# Reading a nanobody interface on a RING-type domain

The target is a RING-type domain-containing protein from Acidobacteriota: MRNTRTTRRPLLREREKQRQRTQLTGPRIRCPLCEWRPSAEDLWGCLCGHAWHTFDTGGICPSCLHQWKVTQCHSCNGWPAHSDWYEY

The starting binder is a nanobody (VHH): QVQLVESGGGLVQAGGSLRLSCTASGRTLSNYAVAWFRQAPGKERDRVSAIMVALGITWYHDSVKGRFTISRDNAKNTVYLQMNSLKPEDTAVYYCAAWGLPRSPRSAIYDYWGQGTQVTVSS

Predicted complex (target, then binder):
Amino acid sequence: MRNTRTTRRPLLREREKQRQRTQLTGPRIRCPLCEWRPSAEDLWGCLCGHAWHTFDTGGICPSCLHQWKVTQCHSCNGWPAHSDWYEY
Amino acid sequence: QVQLVESGGGLVQAGGSLRLSCTASGRTLSNYAVAWFRQAPGKERDRVSAIMVALGITWYHDSVKGRFTISRDNAKNTVYLQMNSLKPEDTAVYYCAAWGLPRSPRSAIYDYWGQGTQVTVSS
């Protein structure tokens, strides 16, 4: 399967990352600073007050549609870039 | 271990301005999100505005956009709410609240709350 790759367009890549998170072979998600791995039950809060599992939406709050470009690690309390959480 | 104290409330005519302050003691707010809430008599508490202190990212409820501005002064460990073009419907007790850690269970999205400051806007 090494030769079956998706296209490398940046915008489609963002949406493909979201779909692949529900697959058994999706990217490994972990804090890039400390390697903490979220569970499916972990929630993040938006400033608008909505709480959700941010990796379900690629960092977009489903209530106010704000694109969160940083994501707080629940273990080390850092704010690394959301895109750095995805290890391929 | 964080205490929040609001100040700057008062009585003001419609169209006027007030600046609220939320000053923290015990710990720096730099690792926290801070929000302003308001509660009018007989109403539920509403979220008005919020700031992620470290990065300066802000949010405003639609009813206050363009009139209210949230800001911070890290040297004073203070978050401000500048309220312009005030209306009688802005009358409420205003509270600041802070949270800065991984989401706490359930009712503790905001780990710390202030005592509140009254804002009264007369017509």

The site spans the target's strand residues Trp44 to Cys46 and Gly49 to Trp52, with loop residues including Leu43, Leu47, Cys48, Trp68, Gln72, His74 and Trp79. The binder initially meets it through CDR2, Pro102 in CDR3, and framework Arg47, which hydrogen-bonds to the backbone of target Cys48.

All structures and binding effects here are computed, not measured in a laboratory. Numbering is sequential along each chain, not by an antibody scheme. Every mutation is in the binder, and each variant is built on and compared with the reference, the best design so far.

## CDR2 and CDR3 at the site

Problem 1. Binder Ala50 packs against target Leu47, and Leu101 grazes target Gln72 and Asn77. Will Ala50Tyr with Leu101Asn let the binder engage the target more strongly?

Solution. No, much less strongly, by prediction, and no reliable pose emerges. Tyrosine may be too large for alanine's place, though either mutation could be responsible.

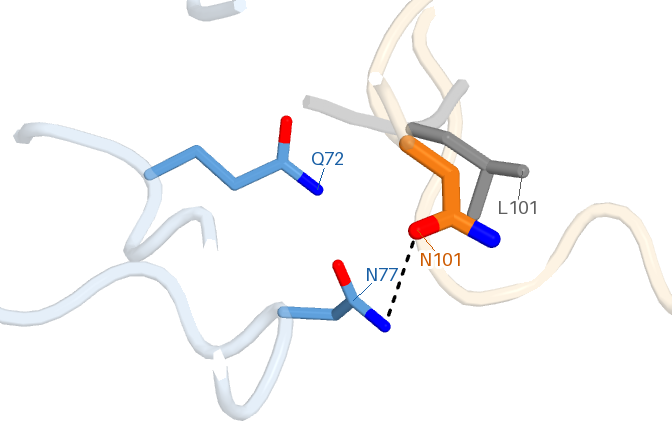
Leu101Asn near target Gln72 and Asn77, with the old side chain gray, the new one orange and target residues blue. Here and below, any dashes link polar atoms that lie close in one sampled model; the text follows the consensus of the predictions, so the two can differ.

Problem 2. Ile51 brushes target Leu47, while Trp99 has no lasting target contact. Are Ile51Met and Trp99His bad news for binding?

Solution. No, neither good nor bad in the model, so the reference stays. Met51 still brushes Leu47 and His99 finds no steady partner, suggesting that neither position contributes much here.

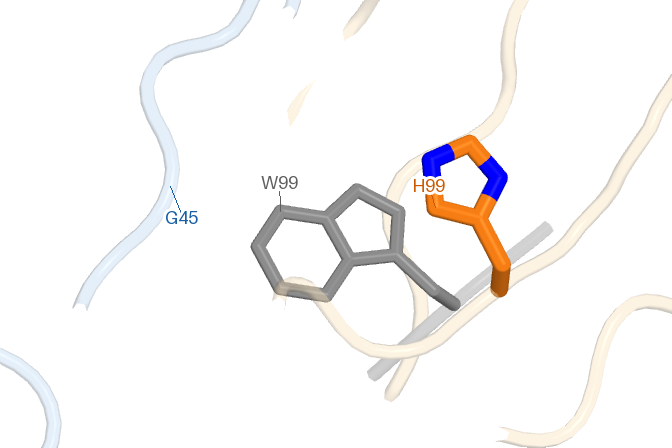
Trp99His near target Gly45.

Problem 3. Trp99 lacks a steady partner, and Leu101 lightly touches target Gln72 and Asn77. Is this binder improved by Trp99Gln with Leu101Asn?

Solution. It appears not; predicted binding is about unchanged. Both positions keep their contact patterns, although binder Arg47 loses its hydrogen bond. Since Asn101 is tolerated here, Tyr50 becomes the likelier cause of the loss in variant 1.

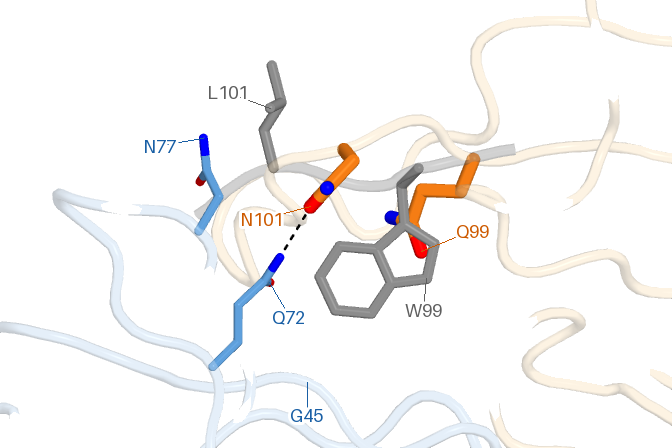
Leu101Asn and Trp99Gln with target Gly45, Gln72 and Asn77.

## Around the target's Leu47

Problem 4. Leu55 rests on target Val70, and Thr58 skims target Leu47. Do Leu55Glu and Thr58Ile help or harm binding?

Solution. They harm it, the model says, and the pose becomes uncertain. A charged glutamate probably suits the nonpolar valine poorly, but its effect cannot be separated from that of Ile58.

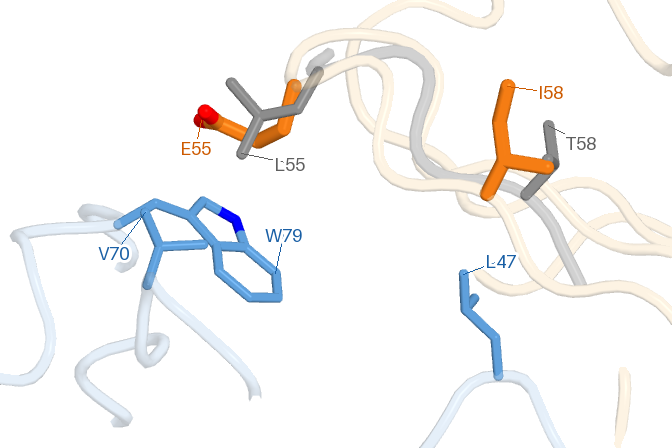
Leu55Glu and Thr58Ile with target Leu47, Val70 and Trp79.

Problem 5. Ala50 sits against target Leu47, and Arg103 grazes target Leu43 and His74. Will Ala50Asn with Arg103Tyr strengthen engagement?

Solution. No, it is predicted to be far weaker, with no dependable pose. Asparagine is both larger and more polar than alanine, plausibly a poor match for a tight spot beside leucine. Tyr103 may also contribute.

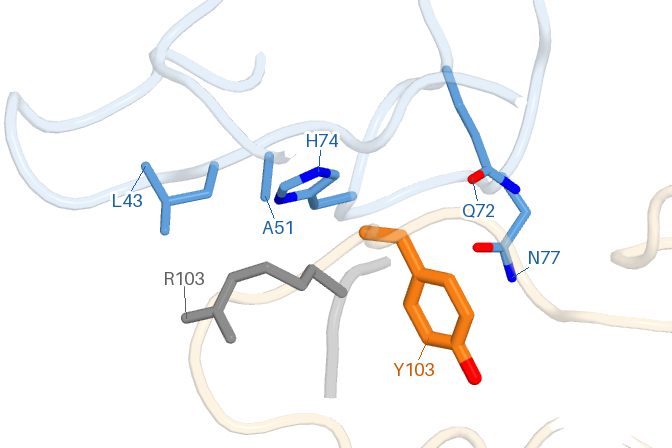
Arg103Tyr with target Leu43, Ala51, Gln72, His74 and Asn77.

Problem 6. Ala50 packs on target Leu47, Ile51 brushes it, and Leu101 skims target Gln72 and Asn77. Are Ala50Ile, Ile51Trp and Leu101Ser bad news?

Solution. Yes, very bad news for predicted binding, and the binder cannot be placed confidently. Isoleucine is nonpolar, so size may be the common problem at position 50, though three mutations blur the picture.

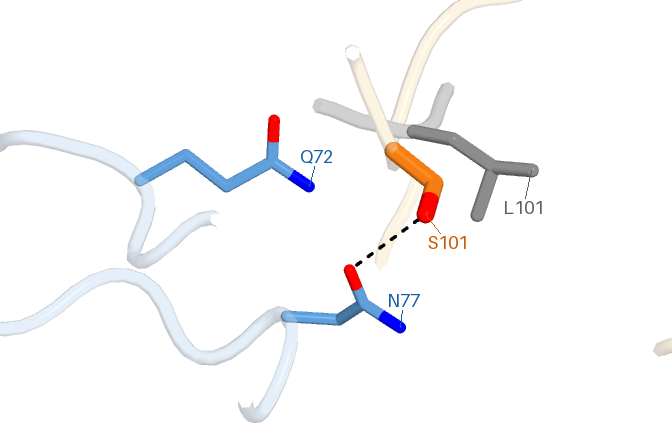
Leu101Ser near target Gln72 and Asn77.

Problem 7. Ile51 lightly touches target Leu47, as Leu101 does target Gln72 and Asn77. Is the binder improved by Ile51Trp with Leu101Tyr?

Solution. It appears not; computed binding worsens, again without a reliable pose. Position 51 accepted flexible methionine, but a rigid double ring may distort CDR2. Tyrosine's added bulk is another candidate.

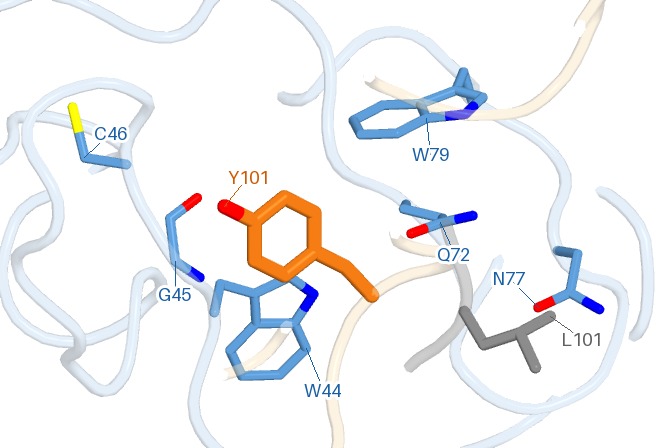
Leu101Tyr with target Trp44 to Cys46, Gln72, Asn77 and Trp79.

## The face with the target's Trp68 and Trp79

Problem 8. Met52 lies against target Leu47, Trp68 and Trp79, while Ser104 and Pro105 make no steady target contact. Do Met52Leu, Ser104Thr and Pro105Ser help or harm?

Solution. They help, by prediction, and this variant becomes the reference. The pose shifts: Leu52 keeps Leu47 and Trp79, Ser105 brushes target Leu43, and binder Arg103 packs on target His74. Leucine may fit this nonpolar patch more neatly, or removing proline may let CDR3 settle differently.

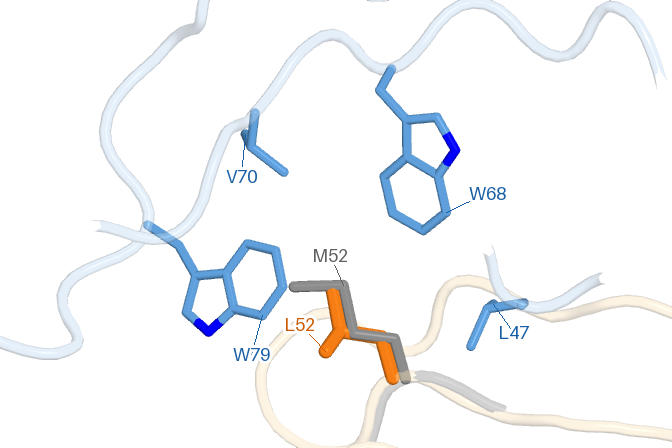
Met52Leu with target Leu47, Trp68, Val70 and Trp79.

Problem 9. Ile57 packs on target Leu47, and Trp99 has no steady partner. Will Ile57Arg with Trp99Tyr let the binder engage more strongly?

Solution. No, less strongly in the model. In a shifted pose, Arg57 keeps Leu47 and both packs on and hydrogen-bonds to target His66, while Tyr99 grazes Leu47. However, binder Arg103 loses its packing on target His74. The new bond may not repay that loss or the placement of a charge beside leucine.

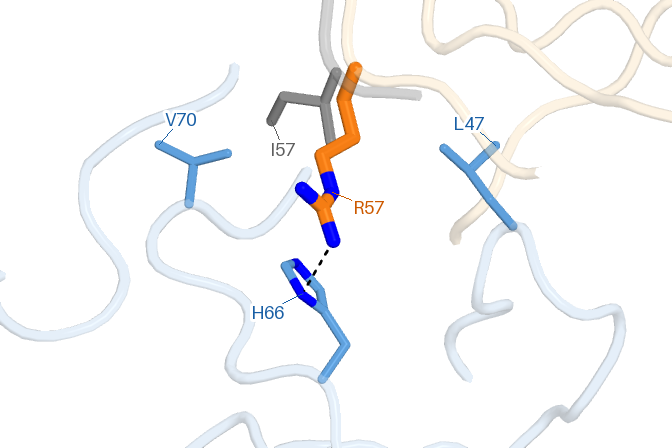
Ile57Arg with target Leu47, His66 and Val70.

Problem 10. Ala54 has no lasting target contact, and Ile109 skims target Gly49. Are Ala54Ile and Ile109Arg bad news for binding?

Solution. No, they are predicted to be good news, and both carry into a new reference. The pose moves, Ile54 brushes target Trp79, and Arg109 has no steady partner. These slim contacts do not explain the gain.

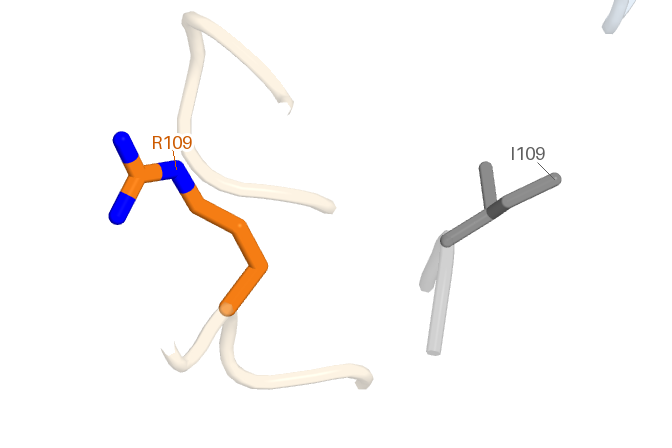
Ile109Arg, with no target residue close enough to be drawn.

Problem 11. Ile51 grazes target Leu47, while Ile57 packs on target Leu47 and Trp68. Is the binder improved by Ile51Leu with Ile57Val?

Solution. It appears not; modelled binding worsens. Both residues keep their partners, so the contacts offer no clear explanation. Valine, one carbon smaller, may fill the space less well.

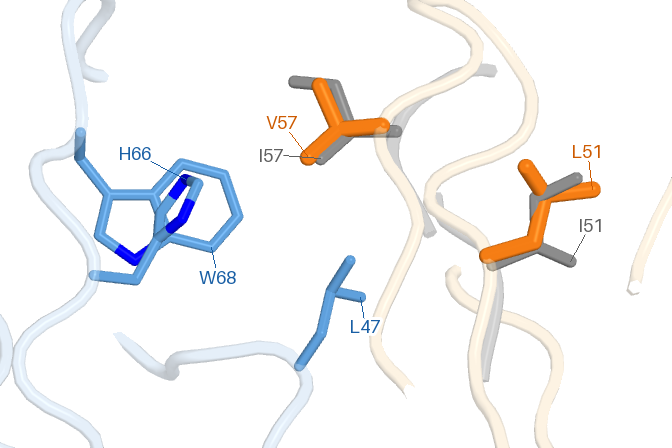
Ile57Val and Ile51Leu with target Leu47, His66 and Trp68.

Problem 12. Ile57 lies on target Leu47 and Trp68, and Leu101 now packs on target Trp79. Do Ile57Ser and Leu101Phe help or harm?

Solution. They harm predicted binding. Ser57 loses Trp68 and only brushes Leu47, while Phe101 keeps Trp79 and adds target Gln72. Lost nonpolar packing at position 57 is a likely cause, consistent with the arginine and valine variants.

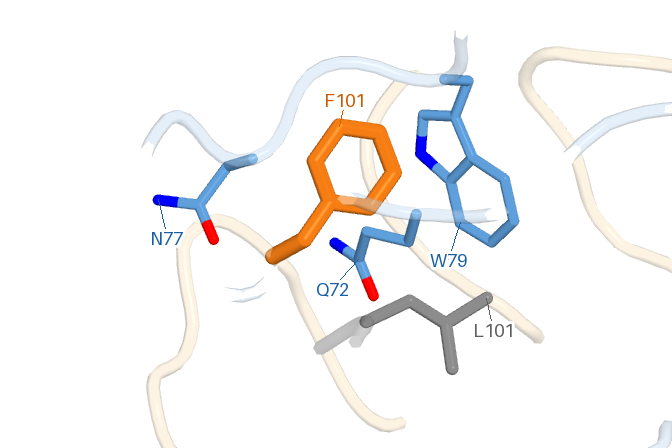
Leu101Phe with target Gln72, Asn77 and Trp79.

Problem 13. Leu52 packs on target Leu47 and Trp79, and Thr104 now rests on target His74. Will Leu52Phe with Thr104Leu strengthen engagement?

Solution. No, it is expected to be much weaker. Phe52 keeps both partners, but Leu104 has no steady target contact. Losing His74 may matter, and the phenyl ring may fit poorly despite touching the same residues.

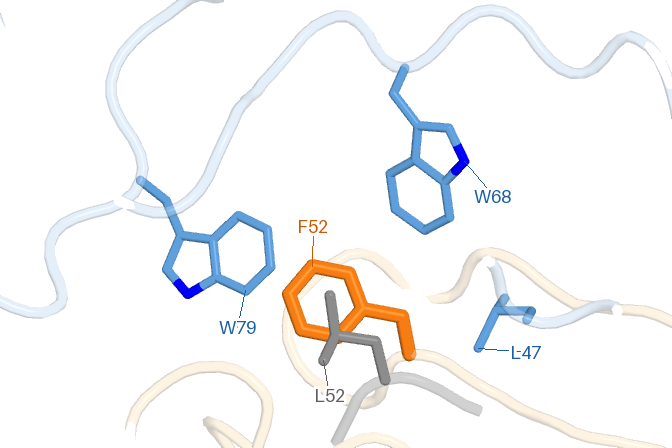
Leu52Phe with target Leu47, Trp68 and Trp79.

## From the target's His74 to its strands

Problem 14. Ala50 packs on target Leu47, and Thr104 on target His74. Are Ala50Lys and Thr104Asn bad news?

Solution. Yes, predicted binding falls sharply and no trustworthy pose remains. Lysine probably forces both length and charge into a small nonpolar space, although Asn104 may share the blame.

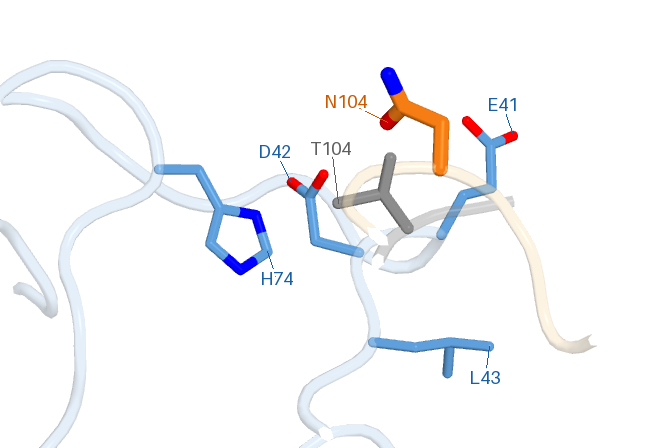
Thr104Asn with target Glu41, Asp42, Leu43 and His74.

Problem 15. Ser30 in CDR1 has no steady target contact, and Pro102 now only skims target Gln72, His74 and Asn77. Is the binder improved by Ser30Asn with Pro102Leu?

Solution. It appears so in the model, and this becomes the reference. Asn30 finds no steady partner, but Leu102 packs on Gln72 and His74. Binder Leu101 gains a backbone-to-backbone hydrogen bond with target Gly45 and packs on target Trp68, which binder Ile57 gives up. Removing proline's constraint may let CDR3 align with the target strand.

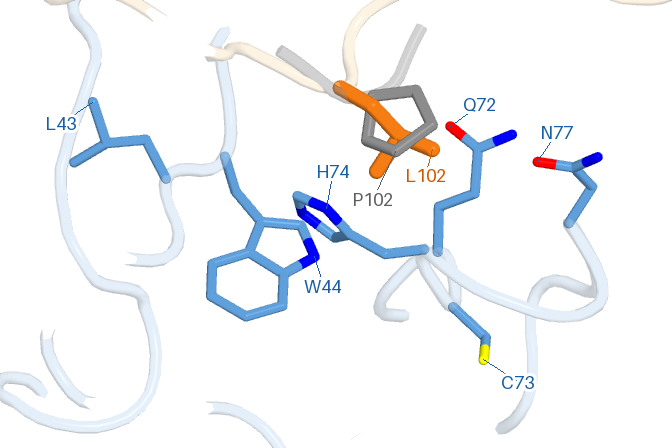
Pro102Leu with target Leu43, Trp44, Gln72 to His74 and Asn77.

Problem 16. Trp59 covers target Leu47, Cys48 and Cys64, while Gly100 has no lasting target contact. Do Trp59Ile and Gly100Thr help or harm?

Solution. They help, as computed, and both enter the reference. Ile59 keeps only Leu47 and Thr100 has no steady partner, yet binder Leu101 gains packing on target Trp79 and binder Arg109 on target Gly49. Less bulk at 59 or a less flexible backbone at 100 may seat CDR3 better.

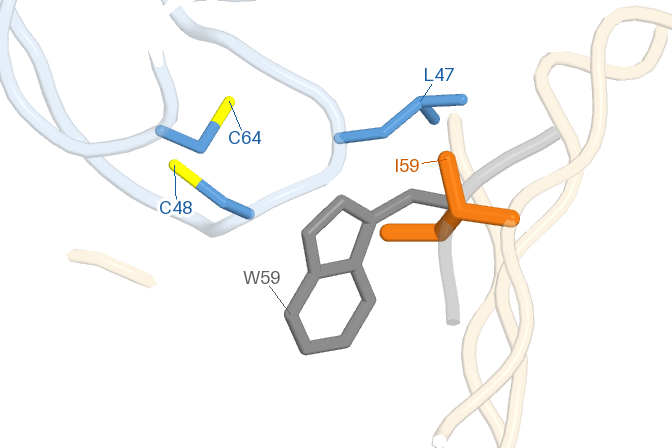
Trp59Ile with target Leu47, Cys48 and Cys64.

Problem 17. Ile51 brushes target Leu47, and Leu52 now packs on target Trp68 and Trp79. Will Ile51Trp with Leu52Phe let the binder engage more strongly?

Solution. No, far less strongly by prediction, and the pose is unreliable. Each mutation has appeared in weaker variants before, suggesting that this stretch of CDR2 lacks room for aromatic rings.

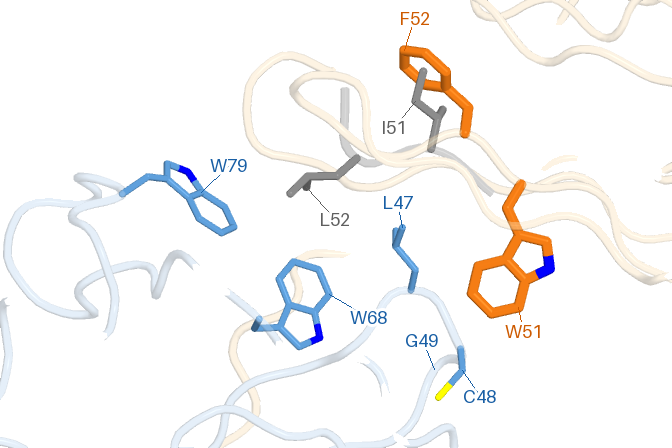
Leu52Phe and Ile51Trp with target Leu47 to Gly49, Trp68 and Trp79.

Problem 18. Ala50 packs on target Leu47. Arg103 now forms a backbone-to-backbone hydrogen bond with target Leu43 and lies against target Leu43, Trp44, Gly45 and Ala51. Are Ala50Met and Arg103Trp bad news?

Solution. Yes, the predicted loss is large. Met50 still meets Leu47, and Trp103 keeps the backbone bond but loses Trp44 and Gly45. Binder Ser105 gains a backbone bond with target Glu41, yet binder Arg47 loses its bond and packing with target Cys48, and Trp99 loses its packing on target Leu47. Methionine may wedge this side of the interface open.

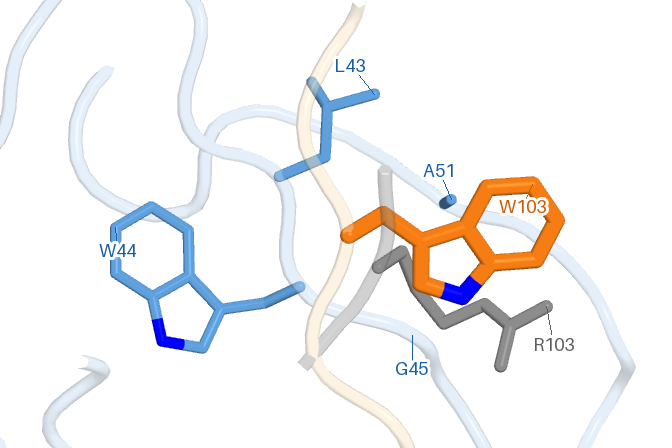
Arg103Trp with target Leu43, Trp44, Gly45 and Ala51.

## What the target wants

The best design is variant 16, with a confidently modelled interface and far better predicted binding than the start. It carries Ser30Asn, Met52Leu, Ala54Ile, Trp59Ile, Gly100Thr, Pro102Leu, Ser104Thr, Pro105Ser and Ile109Arg.

Its sequence is: QVQLVESGGGLVQAGGSLRLSCTASGRTLNNYAVAWFRQAPGKERDRVSAILVILGITIYHDSVKGRFTISRDNAKNTVYLQMNSLKPEDTAVYYCAAWTLLRTSRSARYDYWGQGTQVTVSS

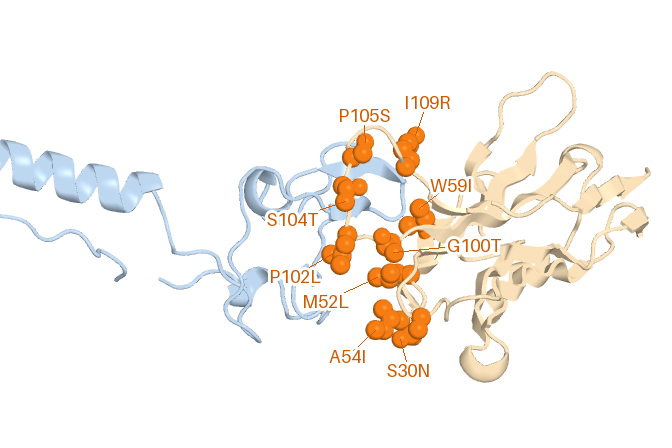
The final complex, with the target pale blue, the binder pale orange and side chains that differ from the start as orange spheres.

The predictions favor an aliphatic CDR2 against the target's nonpolar patch. Binder Ala50, Ile57 and Ile59 surround target Leu47. Binder Leu52, Ile54 and Leu55 cover target Trp79, with Leu52 also meeting Trp68.

They also favor a CDR3 that reaches the target's backbone. Binder Leu101 and Arg103 pair through their own backbones with target Gly45 and Leu43. Leucines at 101 and 102 pack on the target's Trp68 and Trp79, and its Gln72 and His74, respectively, while long arginines at 103 and 106 lie against target Leu43. Binder Arg47, Trp99, Arg109 and Tyr110 supply hydrogen bonds to the backbone between target Cys46 and Gly49.

Because mutations always come in groups, the cautions are inferences. The predictions argue most consistently against anything larger than alanine at binder position 50. They also disfavor tryptophan at 51, phenylalanine at 52, smaller or charged residues at 57 and, more tentatively, glutamate at 55, aromatics at 103, and leucine or asparagine at 104.